Designing an antibody against phosphocarrier protein HPr

The antibody Fv studied here covers a largely helical face of the phosphocarrier protein HPr, along with a neighbouring strand and several loops. All structures and binding effects described are computed, not measured, and may be mistaken.

Target sequence: MSEANGQPLVRELPILNKKGLHARASAKFVQTVENFPDAEVKVTRNGETVHGSSIMGLMMLSAGIGSSITVETSGAQAAEAMAAIEALLADRFHEEE

Starting design: VH: QVQLVQSGAEVKKPGSSVKVSCKASGGSINQFPVSWVRQAPGQGLEWMGWIFRAAGVTNYAQKFQGRVIITADESSNTAYMELNSLKSEDTAVYYCAKVQLIPSSPTSGLYILFFDIWGQGTMVTVSS VL: DIVLTQTPLSLPVSLGDQASISCRSSQSLLDSDGNNNLHWYLQKPGQSPKLLIYKASERASGVPDRFSGSGSGTDFTLKISRVEAEDLGVYFCSQAEFLGPFTFGAGTKLELK

A model of the two together, with the target as the first chain:
């Protein structure tokens, strides 16, 4: 159990890939999150909050290029989960554009 | 506690390639970034690159871009570093290391990063 | 890239001496949250490096209290209050940014006179 964690992390992250949170990007988001069973992930846009493990939920946020999402992670793996999500988004979900 | 155990020493000829393995135990290789750092005999430490398998992201030091390939295999819980087109200057001990991430604050997006666990090292000797 | 300059490069000592090692950064390592992103490693002869100090002043687990780190911004110091035989080896300072690069000082070899 991590001694450094007991407080949620909250970050506003920009959407940098051309297609935004479409089906394949949302699936990659969920795959990334699923590596961290000891982290809970919530994603909020425009007042709507969905679970970071829900592909359909992420798609319904309709986050396009140039918009942002607010990501909250909590639990023992909160820091690692947040860092992985940030790296994925900075890499534009491994999309060329 | 995580442990990293590396493959054994290798002797290689110039122009060939080497692939060093780094097997994790006590934690999943997917859940933390793994860096590769080398040390030529009598010299300092030189960062080569890292992989964050959960994010599917790699990053390489500019010096090694185009020659190094860093991968990880979830089923074997093992990271790999392959260095191509070997030269005598690549003779070194190659280390894998776990990157520990500490958020600097809950909201800033800043991280403090250091290597908290190191493998035992793999000597790679490149000679004609 | 950030350059870390360690002095001295070689530090001969007798057991029981106090030792002091300097690391100077080309850019400030103090982040906007007030944390200093400077870390120290010890590499004992024939071993891999091990974390000694992180965030300039925090001792890693199991590190004796005779080791202390201090400094902020661009100037950092590692002190050993009373050198023991197991402290001999090479000390490296280091810094890293999230997406890289990770950089190291050239090292300071602590060795017997």
């Amino acid at each position: 159990m991590s001694e450094a964690n007991g407080q949620p992390l909250v970050r506003e992250l920009p959407i940098l890939n051309k297609k935004g949170l479409h089906a394949r990007a949302s699936a990659k988001f969920v795959q990334t999150v699923e590596n961290f069973p000891d982290a809970e992930v919530k994603v909020t846009r425009n007042g709507e909050t969905v679970h970071g493990s829900s592909i359909m939920g992420l798609m319904m946020l309709s986050a396009g290029i140039g918009s942002s999402i607010t990501v909250e992670t909590s639990g023992a793996q909160a820091a690692e989960a947040m860092a992985a999500i940030e790296a994925l988004l900075a890499d534009r979900f491994h999309e060329e554009e | 506690q995580v442990q990293l155990v590396q493959s054994g020493a290798e002797v290689k000829k110039p122009g060939s390639s080497v692939k060093v393995s780094c097997k994790a135990s006590g934690g999943s290789i997917n859940q933390f970034p793994v860096s590769w750092v080398r040390q030529a005999p009598g010299q300092g430490l030189e960062w080569m690159g890292w992989i964050f398998r959960a994010a599917g992201v790699t990053n390489y030091a500019q010096k090694f871009q185009g020659r190094v390939i860093i991968t990880a295999d979830e089923s074997s819980n093992t990271a790999y570093m392959e260095l191509n087109s070997l030269k005598s200057e690549d003779t070194a001990v190659y280390y894998c290391a776990k990157v520990q991430l500490i958020p600097s604050s809950p909201t800033s997006g800043l991280y403090i990063l250091f290597f908290d666990i190191w493998g035992q090292g793999t000597m790679v000797t490149v000679s004609s | 890239d950030i350059v870390l300059t360690q002095t001295p490069l070689s530090l001969p000592v007798s057991l029981g001496d106090q030792a002091s090692i300097s690391c100077r950064s080309s850019q400030s390592l103090l982040d906007s949250d007030g944390n200093n992103n400077l870390h120290w490693y010890l590499q004992k002869p024939g071993q891999s490096p091990k974390l000694l100090i992180y965030k300039a002043s925090e001792r890693a687990s199991g590190v004796p209290d005779r080791f202390s780190g201090s400094g902020s911004g661009t100037d950092f110091t590692l002190k050993i209050s009373r050198v023991e035989a197991e402290d001999l080896g090479v000390y490296f300072c280091s810094q890293a940014e999230f997406l890289g690069p990770f950089t190291f000082g050239a090292g300071t070899k602590l060795e017997l006179k």

Antibody residues are marked HC (heavy chain) or LC (light chain) and numbered sequentially along each chain; unmarked residues belong to HPr. Each trial edits the reference, the best design so far, and is compared with it.

1. What happens with valine in place of HC Phe52 and tyrosine in place of HC Leu101? Predicted affinity decreases sharply, and the starting design remains the reference. There, HC Phe52 in CDR-H2 rests against Phe36, Ala83 and Ala84, while HC Leu101 in CDR-H3 also meets Ala83. The variant cannot be placed reliably on HPr. Valine may leave a gap and tyrosine may crowd the helix, but their effects cannot be separated.

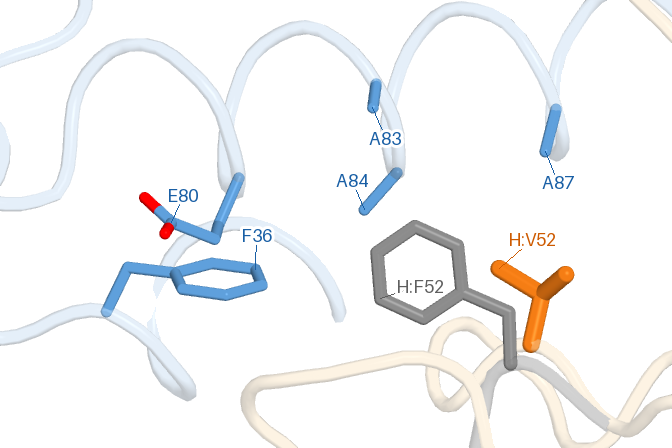
Valine in place of HC Phe52, overlaid on the earlier design's pose near HPr Phe36, Ala83 and Ala84, with the old side chain gray, the new one orange and target residues blue. Each close-up shows one of several predicted models, with close polar atoms joined by dashes; the text follows the consensus of the predictions, so the two can differ.

2. How does isoleucine in place of HC Val57 fare? It is predicted to be very damaging and is dropped. The CDR-H2 valine lies against Ala87 and Asp91, whereas the variant has no dependable binding geometry. Isoleucine is only one carbon larger, so the fit here may leave little spare room.

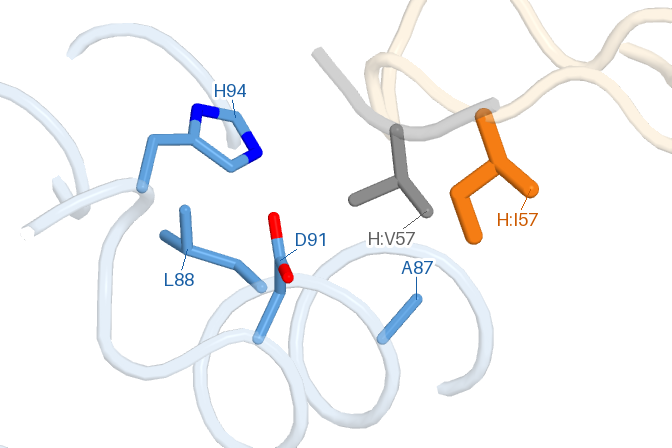
Isoleucine in place of HC Val57, with HPr Ala87, Leu88, Asp91 and His94.

3. What follows from alanine in place of HC Pro103 together with leucine in place of HC Phe115? Predicted affinity increases, and both CDR-H3 edits enter the reference. Proline touches Leu9 and Ala79, while alanine keeps only Leu9. Neither residue at HC 115 contacts HPr consistently. Elsewhere, HC Phe114 gains contact with Met1, and HC Tyr111 stops packing against Glu86. The loop may settle differently, but the contacts offer no clear explanation, and neither edit can be credited alone.

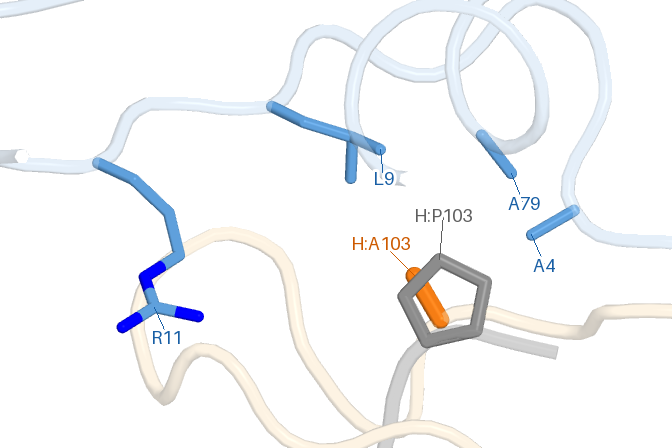
Alanine in place of HC Pro103, with HPr Leu9, Arg11 and Ala79.

4. What is the effect of histidine in place of HC Phe52? Predicted affinity decreases steeply, so phenylalanine stays. Histidine retains Ala84 but loses Phe36 and Ala83, and HC Phe114 also parts from Met1. A smaller, more polar ring probably covers this hydrophobic patch poorly. The result in trial 1 is compatible with the same need for a large nonpolar side chain.

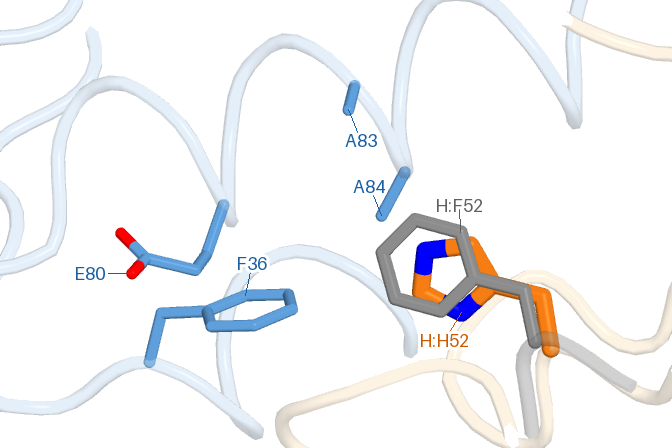
Histidine in place of HC Phe52, with HPr Phe36, Ala83 and Ala84.

5. How does the design respond to lysine in place of HC Gly56? The edit is predicted to be damaging and is not kept. The glycine backbone hydrogen-bonds to His94, whereas lysine merely leans against it. Backbone hydrogen bonds from HC Ala54 to Thr32 and from HC Ala55 to His94 also disappear, as does the packing of HC Asn30 on Asn35, although HC Phe52 gains Glu80. Glycine permits backbone angles that other residues resist, so lysine may distort the CDR-H2 turn.

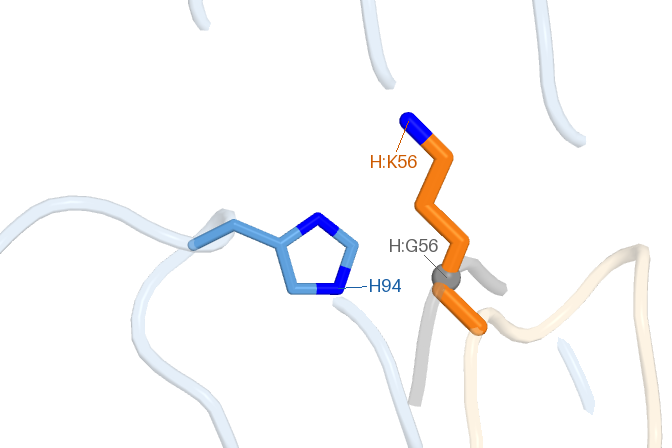
Lysine in place of HC Gly56, with HPr His94.

6. What comes of asparagine in place of LC Phe98? A large decrease in affinity is predicted, and the reference stands. This CDR-L3 ring lies over Ala83 and Glu86; with asparagine, no convincing complex emerges. A short polar amide is probably a poor substitute for a broad nonpolar surface against the helix.

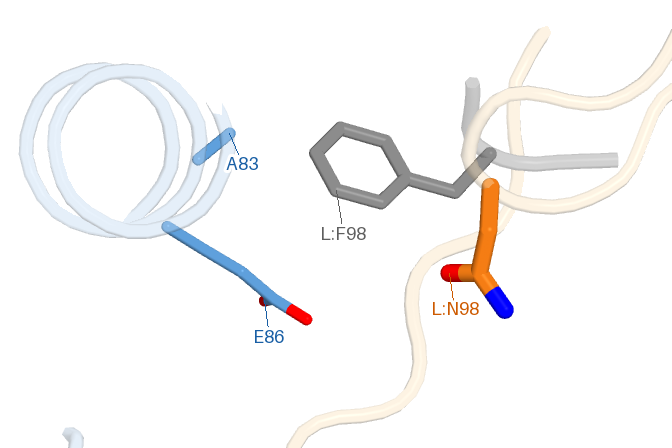
Asparagine in place of LC Phe98, overlaid on the earlier design's pose beside HPr Ala83 and Glu86.

7. What about proline in place of HC Leu101 with valine in place of HC Ile102? The pair is predicted to be severely damaging, and neither edit is retained. In the reference, the leucine meets Ala83 and the isoleucine only grazes Glu3. The variant's position on HPr is uncertain. Proline restricts the backbone and removes an amide hydrogen, which could reshape CDR-H3, but the valine may contribute too.

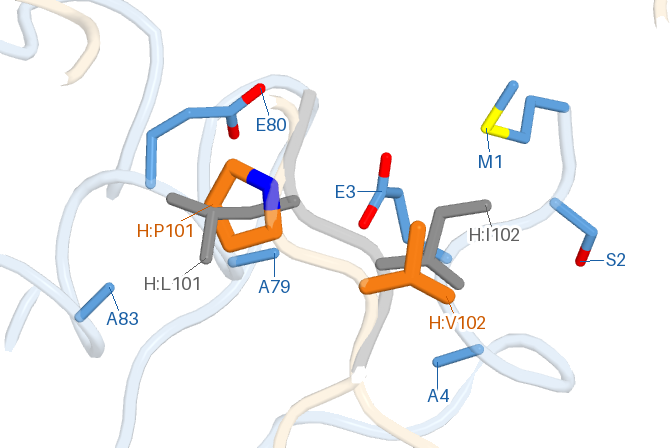
Proline in place of HC Leu101 and valine in place of HC Ile102, with HPr Glu3, Ala79, Glu80 and Ala83.

8. Where does asparagine in place of HC Gln31 lead? Predicted affinity decreases greatly, so glutamine remains. From CDR-H1, it hydrogen-bonds to Gln77 and the backbone of Asn35 while lying against Phe36. The variant yields no trustworthy arrangement. Asparagine carries the same amide on a chain one carbon shorter, suggesting that reach matters here.

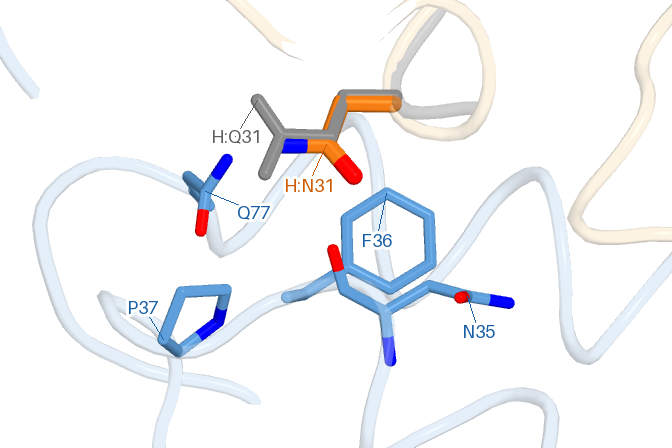
Asparagine in place of HC Gln31, with HPr Asn35, Phe36 and Gln77.

9. How does valine in place of LC Phe98 perform? This edit is predicted to be highly damaging and is discarded. Whereas phenylalanine covers Ala83 and Glu86, the valine variant finds no well-defined position on HPr. Taken with the asparagine result, this suggests that being nonpolar is insufficient, and that the ring's size or flat shape counts.

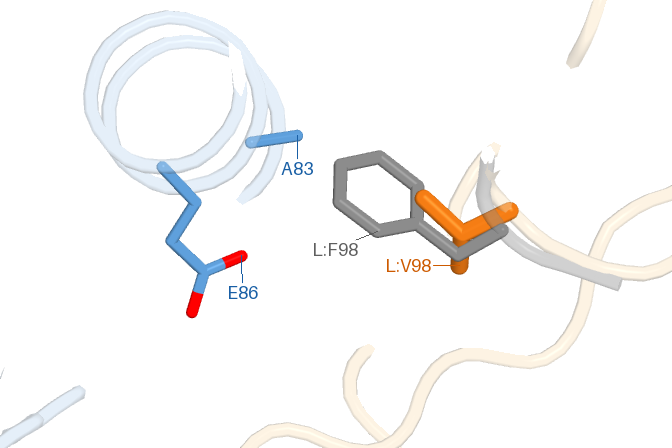
Valine in place of LC Phe98, with HPr Ala83 and Glu86.

10. What does isoleucine in place of HC Leu101 do? It is predicted to be advantageous and joins the reference. Both side chains contact Ala83. Meanwhile, HC Tyr111 regains its packing against Glu86 and gives up a hydrogen bond to the Ala83 backbone. Isoleucine preserves size and hydrophobicity while branching closer to the backbone, which may seat the loop better. The tyrosine and proline tried here earlier, each with a second edit, depart much further from leucine.

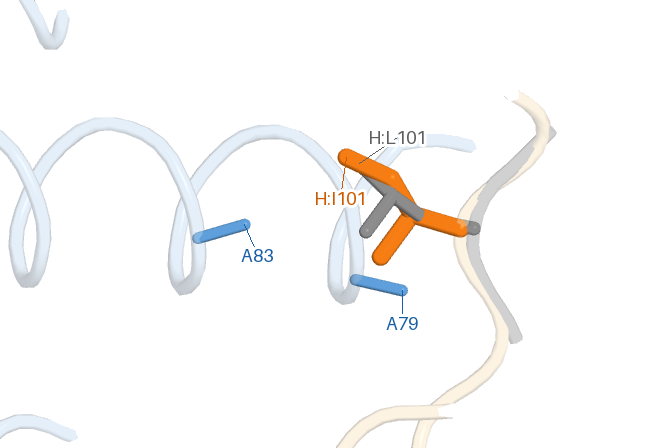
Isoleucine in place of HC Leu101, with HPr Ala79 and Ala83.

11. What results from tyrosine in place of HC Leu110? Predicted affinity increases, and the tyrosine is carried forward. The leucine makes a backbone hydrogen bond to Arg11, whereas tyrosine only brushes that residue, and the backbone of HC Ser108 now bonds to Arg11 instead. With so little direct contact, the benefit may come from an adjusted CDR-H3 shape.

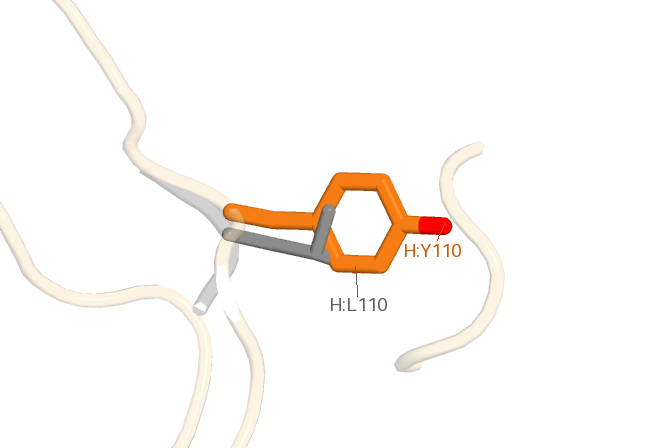
Tyrosine in place of HC Leu110, with no HPr residue close enough to be drawn.

12. What happens with proline in place of HC Ala103? Predicted affinity is essentially unchanged, and the reference keeps alanine. Restoring proline adds Ala79 to the existing Leu9 contact, without evident benefit. This hints that HC Leu115 accounts for the gain in trial 3, though the two edits adopted since then leave that uncertain.

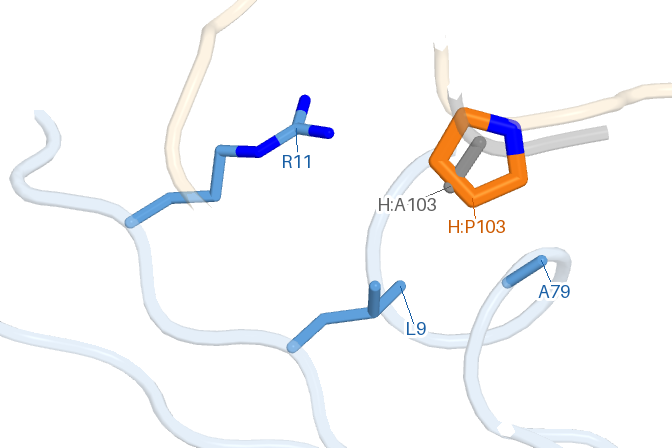
Proline in place of HC Ala103, with HPr Leu9, Arg11 and Ala79.

13. How does serine in place of LC Gly100 turn out? It is predicted to be tolerated, with no clear gain, so glycine stays. Neither residue makes lasting contact with HPr, although HC Ile101 picks up Ala79. This CDR-L3 position seems to have room for a small side chain.

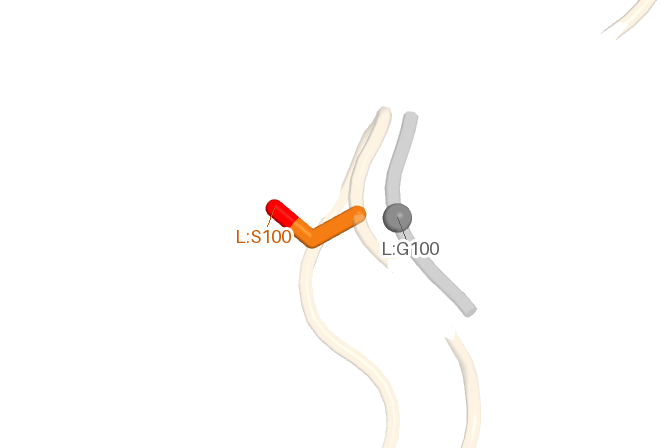
Serine in place of LC Gly100, with no HPr residue close enough to be drawn.

14. What is the result of tyrosine in place of HC Ser108? Predicted affinity stays about level, and the edit is not adopted. The serine's backbone hydrogen bond to Arg11 gives way to glancing contacts with Val10 and Arg11, while HC Tyr111 gains Met82. The changes may offset each other, or that bond may contribute little.

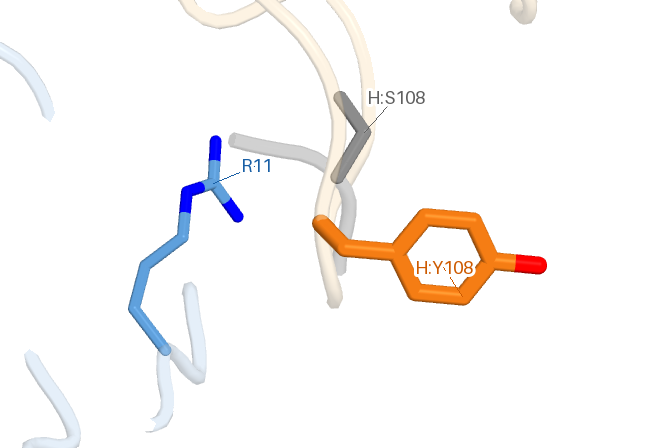
Tyrosine in place of HC Ser108, with HPr Arg11.

15. What about tyrosine in place of LC Asn37 together with serine in place of LC Gly100? The combination is predicted to be tolerated but no better, leaving the reference as it is. Neither position engages HPr consistently, before or after. Since the serine alone is also neutral, the CDR-L1 tyrosine appears to matter little.

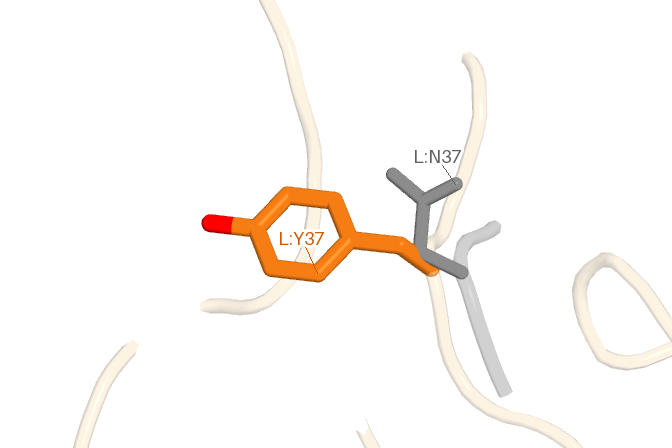
Tyrosine in place of LC Asn37, with no HPr residue close enough to be drawn.

The best design overall is the reference from trial 11, carrying HC Ile101, Ala103, Tyr110 and Leu115, all four in CDR-H3. Its predicted affinity is far above that of the starting design, and its interface is modelled with confidence.

Final design: VH: QVQLVQSGAEVKKPGSSVKVSCKASGGSINQFPVSWVRQAPGQGLEWMGWIFRAAGVTNYAQKFQGRVIITADESSNTAYMELNSLKSEDTAVYYCAKVQIIASSPTSGYYILFLDIWGQGTMVTVSS VL: DIVLTQTPLSLPVSLGDQASISCRSSQSLLDSDGNNNLHWYLQKPGQSPKLLIYKASERASGVPDRFSGSGSGTDFTLKISRVEAEDLGVYFCSQAEFLGPFTFGAGTKLELK

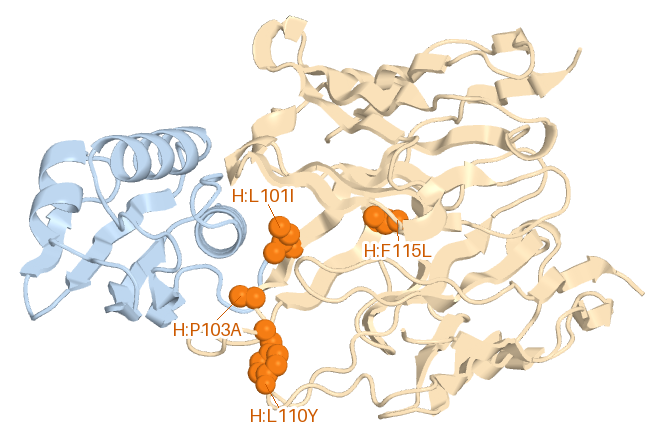
The whole final complex, with HPr pale blue, the antibody pale orange and side chains that differ from the start as orange spheres.

What does HPr want from a binder? The predictions favor close-fitting nonpolar side chains along the helix bearing Ala83, Ala84 and Ala87: phenylalanine at HC 52 and LC 98, valine at HC 57 and isoleucine at HC 101. Around this core, they favor glutamine at HC 31, long enough to bridge Asn35 and Gln77, and glycine at HC 56, in a turn whose backbone bonds to Thr32 and His94.

In the final model, HC Ser105, HC Pro106 and HC Ser108 also make backbone hydrogen bonds to the strand at Val10 and Arg11, HC Tyr111 bonds to Arg11 and Glu86, and LC Lys55 forms a salt bridge with Glu3. Of these, only HC 108 is tested, and it accepts tyrosine. Tyrosine is favored at HC 110, while alanine and proline serve about equally at HC 103.

The predictions argue against shrinking either phenylalanine or making it polar, enlarging HC Val57, shortening HC Gln31 and putting lysine at HC 56. Tyrosine and proline at HC 101 also warrant caution, though neither is tested alone. The predicted gains come from edits within CDR-H3 that leave the core contacts intact.